# Mutational analysis of a minibinder against an ImmA/IrrE family metallo-endopeptidase

The starting design was a 64-residue minibinder that paired its first strand with a strand of the target, an ImmA/IrrE family metallo-endopeptidase from Actinomycetes.

Target: MLVWDAANKRAQDILDAYWDGKTFPIPLDEIIKQIGLTYKRTVLPGDLSGIIVKDENSFTPRIFIDSTEGPQRQRFTLAHEIGHFVERKDANDADYSFVEKRRLNAKDYDLHEFYADEFAGALLMPKESFSADEKHHMSDDELAEKYGVSKAVAHHRRKRLQRIQESIEAMSA

Starting design: RRNKIEVDFLTKDGKYYHLILGDEEAKKMFREFIKLLEENDGDEYSEEVEEAARLFEEIVKQYR

Co-folded model of the target and the binder:
């Protein structure tokens, strides 16, 4: 399974389980609660936007999001950190040591970051809804407002979904 | 057994750091860092934020 397929499938599984299918922007606070996570908005030191930490002394990770960034950036950062959580959970439900070894490879690091970004996009901008809005000629600005993301993020999602659809059609031929 | 802290940092310019902390001194330092973040009440210039920044740099230096 390709990395974007896995990330998109996992985001959709969470939306199917915990989202009403109609509330926009996607209610991340409710979704986070349903998957058993919490987070804190606070001022982070230096140039940090977000942190997810799993301590062996805790059953659940803790997430911190930099409160000095704009609301759309905070939403994307939060969704991104959730992506890291679900990726690790899926990869080794019972064993963190496999995740540890993958991180030491620069190539594997890029794939984990890519997964988290694809997951965040899919969670915040569900494929079916976003594609329908695109067919109704919503602008990047209108998409950004509806989904609670930046214009750049909405534009990127549009291009990603077009690439994914082209890949699916090529495989079906 | 293997006691560890796993952390992912995302920066404002989009860079990402994956750290696995197994050393007891590193874990103690990182737990202090997290405690400062949990105690911080949102003041950009608080002593908690300044100390957290210092601890973060020390932690990252060990894993560079």

Binder residues 4–12 ran along target Asp47–Glu56, joined by backbone hydrogen bonds. The second strand reached target His84 and Glu113, while the helices covered target Pro45, Leu48, Ile51, Val53 and Phe64. All structures and binding effects, however plausible, were computed rather than measured. Below, mutated residues belong to the binder and their contact partners to the target.

## 1. L10F/I20V

Leu10 lay against Ser49 and His80, and Ile20 against Glu100. The variant was predicted to bind about as tightly as the start, which remained the current lead. Phe10 reached Arg73, Phe76 and Thr77 while Val20 made little contact, so the changes may have offset each other.

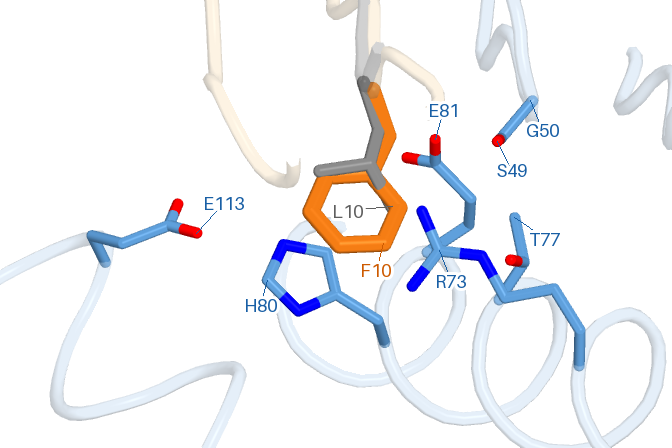
L10F near target Arg73 and His80, with the old side chain gray, the new one orange and target residues blue. Dashes in these pictures mark polar contacts in a single prediction; the text counts only contacts that most of the models share.

## 2. F9I/F33W/E38L

Phe9 and Phe33 flanked Ile51, and Glu38 formed a salt bridge with Arg62. Predicted binding strength persisted, and the lead stayed. Ile9 preserved its packing, and Trp33 added Leu48, perhaps compensating for the bridge that Leu38 lacked.

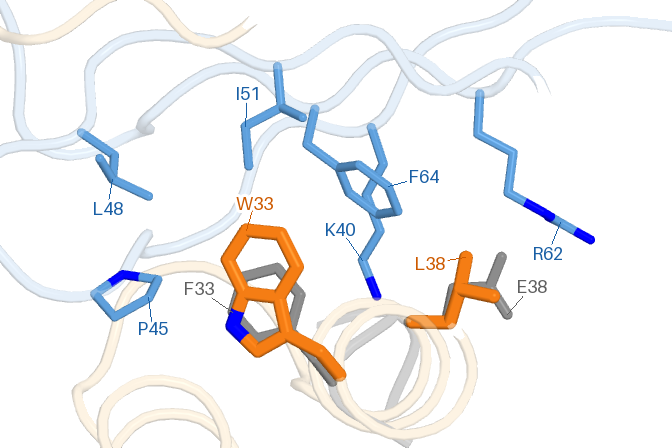
E38L and F33W near target Leu48, Ile51 and Arg62.

## 3. K12H/N40L

Lys12 paired with Asp66, and Asn40 hydrogen-bonded to Thr42. Computed binding was steady, leaving the lead unchanged. His12 hydrogen-bonded to Asp66 and Leu40 rested on Thr42, apparently comparable replacements.

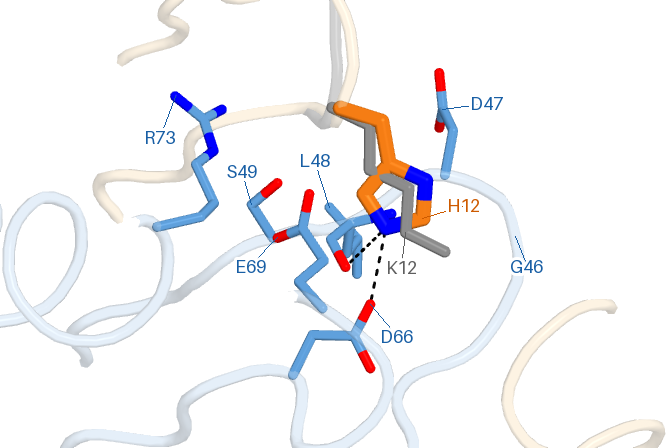
K12H near target Asp47 and Asp66.

## 4. D8Y/Y16L/R31N

Asp8 and Arg31 formed salt bridges with Arg88 and Asp55, respectively, while Tyr16 contacted His84, Tyr109 and Glu113. Binding was expected to be neither stronger nor weaker, and the lead stood. Both bridges and most position 16 packing disappeared, so the contacts did not explain this tolerance.

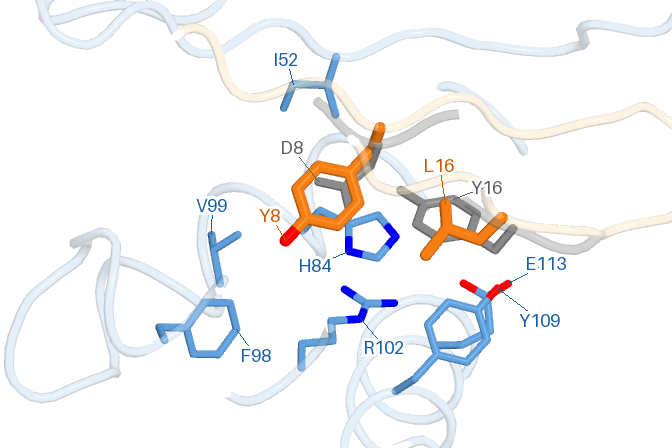
D8Y and Y16L near target Ile52, His84 and Glu113.

## 5. Y16K/E44W

Tyr16 adjoined His84, and Glu44 touched Val43 and Thr68. The modelled variant bound about as tightly as the current lead and was not kept. Lys16 retained Tyr109 and Glu113 and paired with Asp117, possibly balancing lost ring packing. Trp44 touched only Val43.

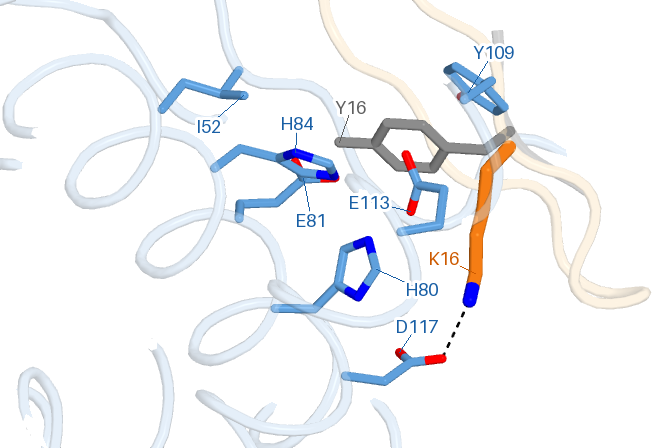
Y16K near target Glu113 and Asp117.

## 6. N3R/I5R/D8L

Asn3 touched Glu56, Ile5 touched Asp55, and Asp8 paired with Arg88. Predicted binding strength shrank sharply. Both arginines kept those neighbours, but the salt bridges from binder positions 8 and 31 vanished. Step 4 had tolerated both losses, leaving the cause unclear.

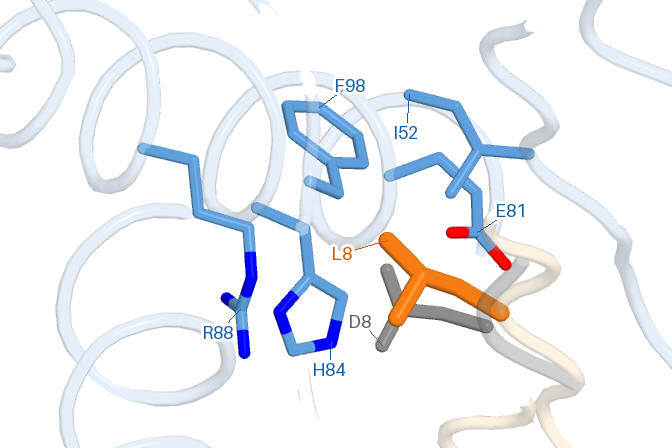
D8L near target Ile52, His84 and Arg88.

## 7. V7W/Y16R

Val7 sat on Val53, and Tyr16 on His84, Tyr109 and Glu113. Computed binding was lower. Trp7 added Ile51, and Arg16 formed salt bridges with Glu81 and Glu113. Crowding or the cost of burying charge may have outweighed these gains.

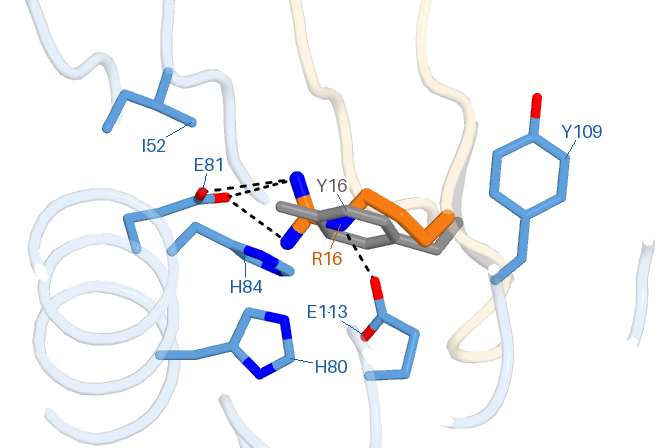
Y16R near target Glu81, His84 and Glu113.

## 8. H18R/I34V/E38D

His18 contacted Arg103, Ile34 touched Phe64, and Glu38 paired with Arg62. There was reason to expect stronger binding, and this variant became the current lead. Arg18 formed a salt bridge with Glu87 and a hydrogen bond with His112, Val34 added Val53, and Asp38 retained Arg62. Any of the three could have contributed.

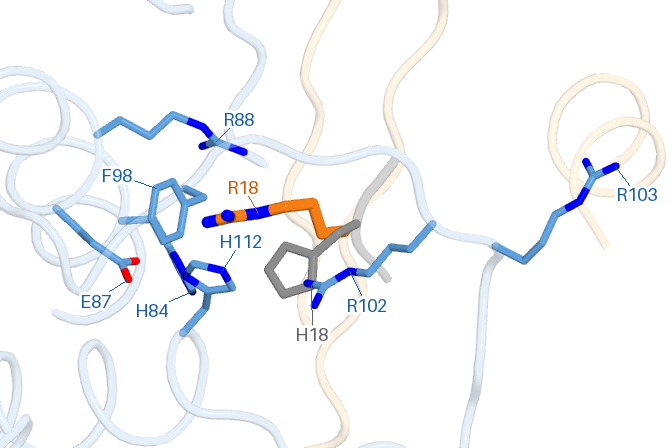
H18R near target Glu87, Arg103 and His112.

## 9. G14W/I20G/A53L

Gly14 grazed Arg73, Ile20 touched Glu100, and Ala53 touched Pro45. The variant was predicted to bind about as tightly as the current lead and was set aside. Trp14 lay against Arg73 and Phe76, perhaps offsetting the contact lost at Gly20, while Leu53 stayed on Pro45.

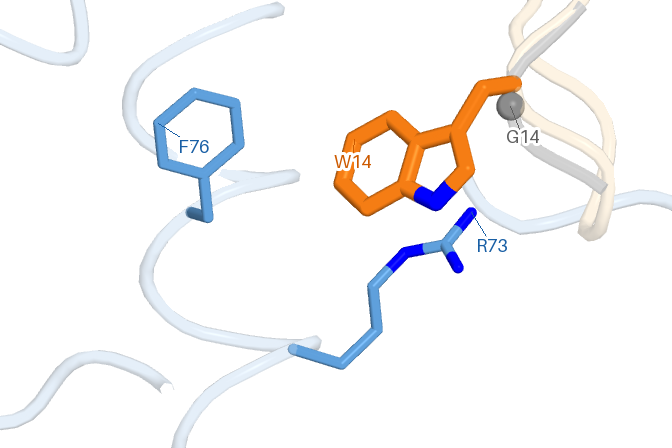
G14W near target Arg73 and Phe76.

## 10. L10Y/F30M

Leu10 rested on Ser49, and Phe30 on Val53. Predicted binding strength grew markedly, and both mutations were carried forward. Tyr10 nestled among His80, Glu81, His84 and Glu113, hydrogen-bonding to the last two, while Met30 retained Val53. A hydroxyl-bearing ring plausibly suited this polar pocket, although neither mutation was tested alone. Binder Asp8 also switched its salt bridge to target Lys54.

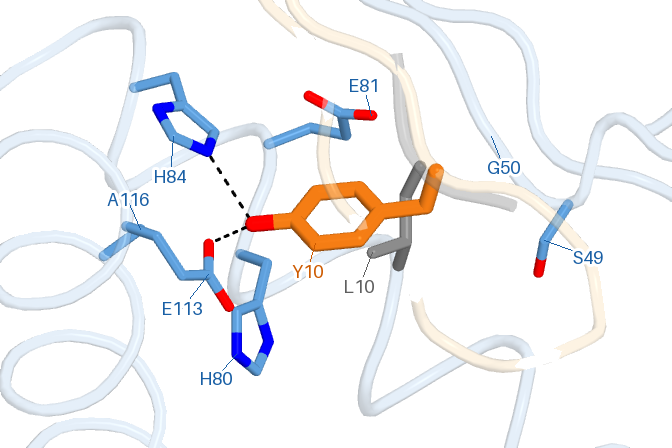
L10Y near target His80, Glu81, His84 and Glu113.

## 11. Y16K/D43I

Tyr16 now contacted His84, Asp110, His112 and Glu113, whereas Asp43 only brushed Val43. Computed binding was much lower. Lys16 kept only Glu113, through a salt bridge, and Ile43 remained peripheral. Lysine had been tolerated in step 5, suggesting that the ring mattered more in this lead.

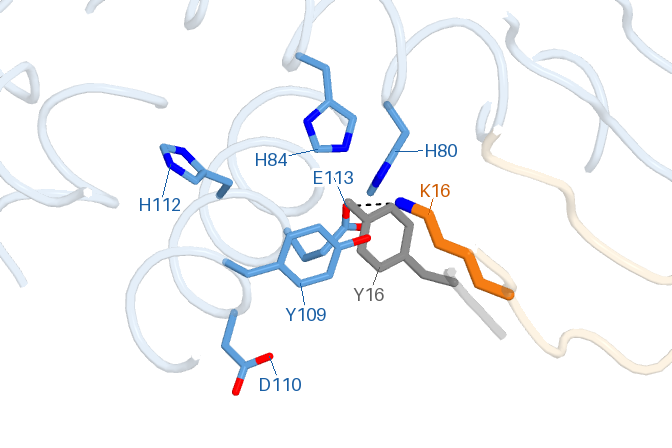
Y16K near target His84, His112 and Glu113.

## 12. E6R/V34H

Glu6 paired with Lys54, and Val34 fitted against Val53, Arg62 and Phe64. Binding was expected to be far weaker. The variant could not be placed reliably on the target, so repulsion from Lys54 and a polar ring in a largely hydrophobic patch remained conjectures.

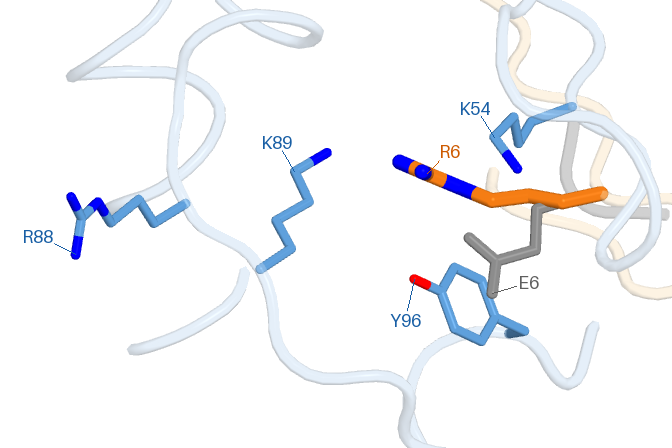
E6R with target Lys54 and Arg88.

## 13. Y16H/E39D/V49L

Tyr16 lay against His84 and His112, Glu39 grazed Lys40, and Val49 touched Val43 and Pro45. The modelled variant bound less tightly than the current lead. Asp39 stayed marginal and Leu49 added Leu44. His16 hydrogen-bonded to His84 while binder Tyr10 lost that bond, suggesting competition for one partner.

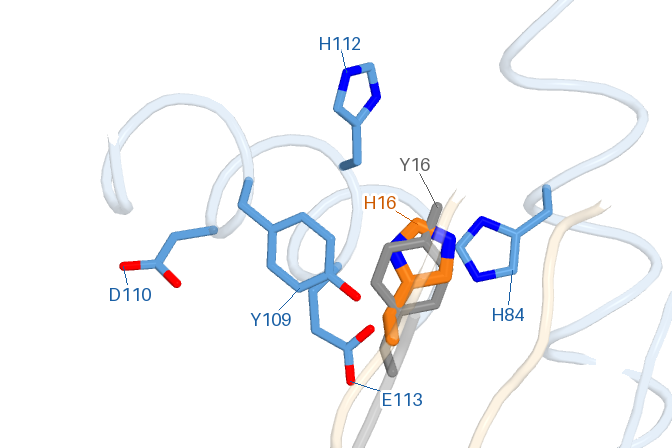
Y16H near target His84, Tyr109 and Glu113.

## 14. N3V/D8N/N40Y

Asn3 hydrogen-bonded to Asp55 and Asn40 to Thr42, while Asp8 paired with Lys54. Predicted binding strength shrank. Both hydrogen bonds disappeared, neutral Asn8 reduced the salt bridge to a hydrogen bond, and binder Tyr10 lost its bond to His84. A thinner polar network probably contributed.

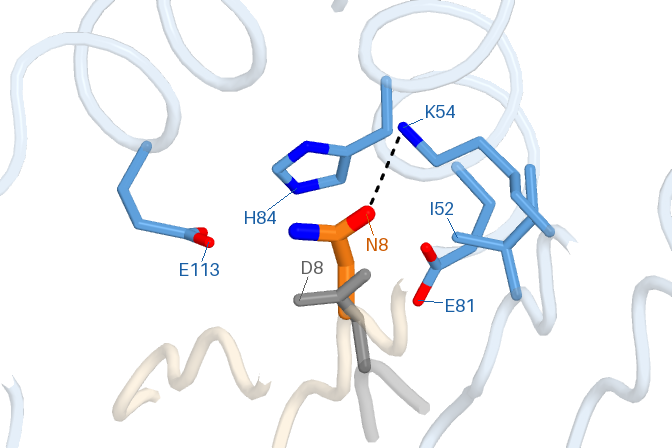
D8N near target Ile52, Lys54 and His84.

## 15. D8L/T11K/A53M

Asp8 paired with Lys54, Thr11 touched Asp47, and Ala53 touched Pro45. Computed binding was lower. Met53 retained Pro45 and Lys11 gained a salt bridge with Asp47, apparently too little to cover the loss of the Lys54 bridge and of binder Tyr10's contacts with Glu81 and His84.

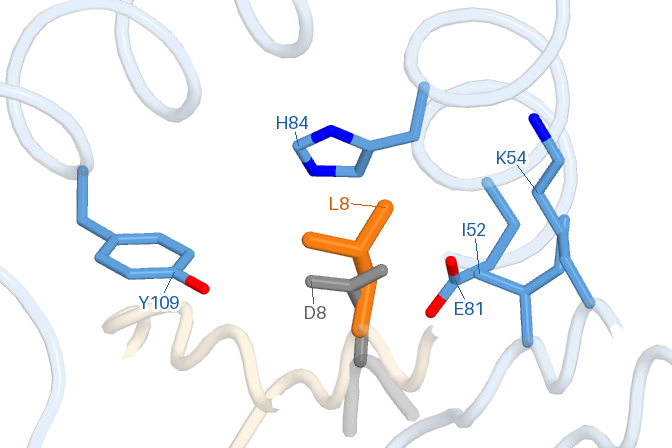
D8L near target Ile52, Lys54 and His84.

## 16. V7A/R18H/F56I

Val7 touched Ile51, Arg18 touched His112, and Phe56 covered Leu48 and Ile51. There was reason to expect weaker binding. All three smaller replacements made little or no contact, so lost packing was the likely cause.

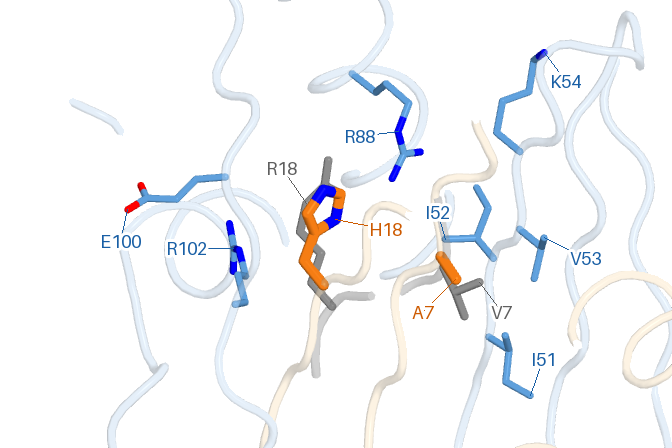
R18H and V7A near target Ile51, Val53 and Arg88.

## 17. Y16I/R31G/L37F

Tyr16 adjoined His84, Arg31 paired with Asp55, and Leu37 touched Leu44 and Phe64. The variant was predicted to bind far less tightly than the current lead. Phe37 added Thr42, but Ile16 and Gly31 largely disengaged, and binder Tyr10 lost its His84 hydrogen bond. Glycine may also have destabilized the helix.

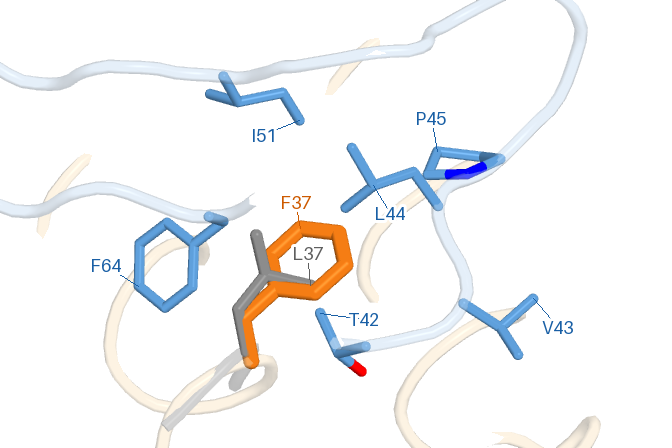
L37F near target Thr42, Leu44 and Phe64.

## 18. D8N/Y10F/Y16T

Asp8, Tyr10 and Tyr16 all contacted His84. Modelled binding strength shrank. Asn8 lost the Lys54 bridge, and Thr16 held only Glu113. Phe10 lay against Arg73 and Thr77, as in step 1, suggesting that the hydroxyl had helped hold the ring in the polar pocket.

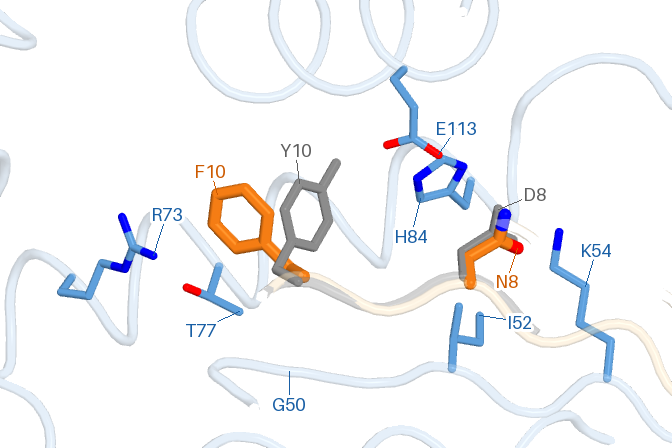
Y10F and D8N near target Lys54, Arg73, Thr77 and His84.

## 19. F33L/Y45F

Phe33 covered Pro45 and Ile51, while Tyr45 skimmed Val43 and Pro45. Computed binding was lower. Leu33 made no lasting contact and Phe45 stayed peripheral, suggesting that leucine was too small here. Binder Tyr10 also lost Glu81 and His84, for no evident reason.

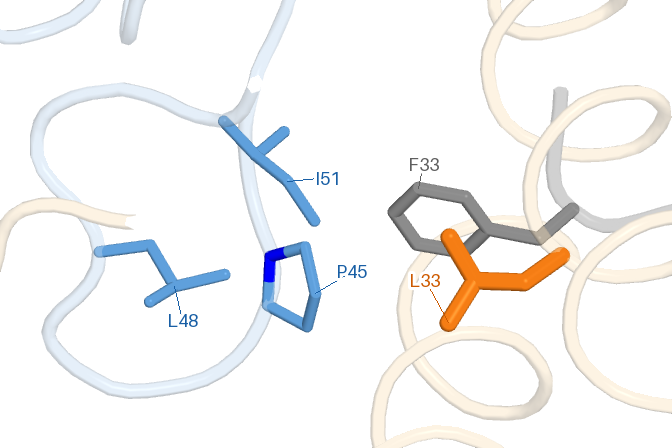
F33L near target Pro45, Leu48 and Ile51.

## Final design and target preferences

The best design came from step 10. It carried L10Y/H18R/F30M/I34V/E38D and was predicted to bind far more tightly than the start, through a confidently modelled interface.

Final design: RRNKIEVDFYTKDGKYYRLILGDEEAKKMMREFVKLLDENDGDEYSEEVEEAARLFEEIVKQYR

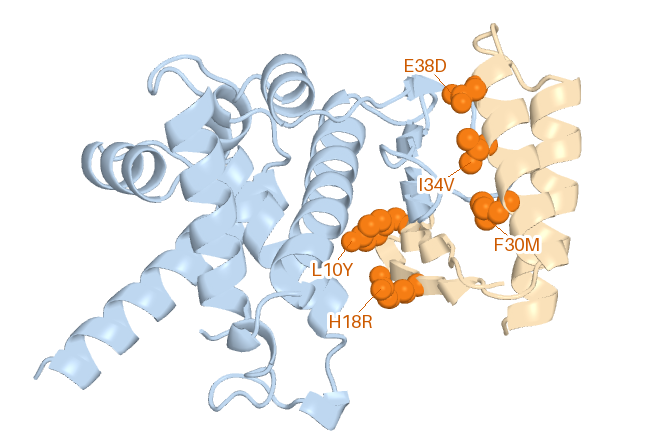
The final complex, with the target pale blue, the binder pale orange and side chains differing from the start as orange spheres.

The predictions favored a binder strand paired along target Asp47–Glu56, with tyrosine at position 10 hydrogen-bonding to target His84 and Glu113. Alongside it they favored binder Tyr16 and Arg18 against target His112, and acidic residues at positions 6 and 8 facing target Lys54. The hydrophobic surface suited nonpolar side chains at binder positions 7, 9, 30, 34 and 37, with aromatic rings at 33 and 56 over target Ile51. At its edge, binder Asp38 paired with target Arg62.

Once Tyr10 was present, the predictions disfavored variants that replaced binder Tyr16, removed the negative charge at 6 or 8, or shrank the rings at 33 or 56. Added salt bridges did not reliably make up for lost packing. Because every step combined mutations, these preferences for individual positions remained inferences.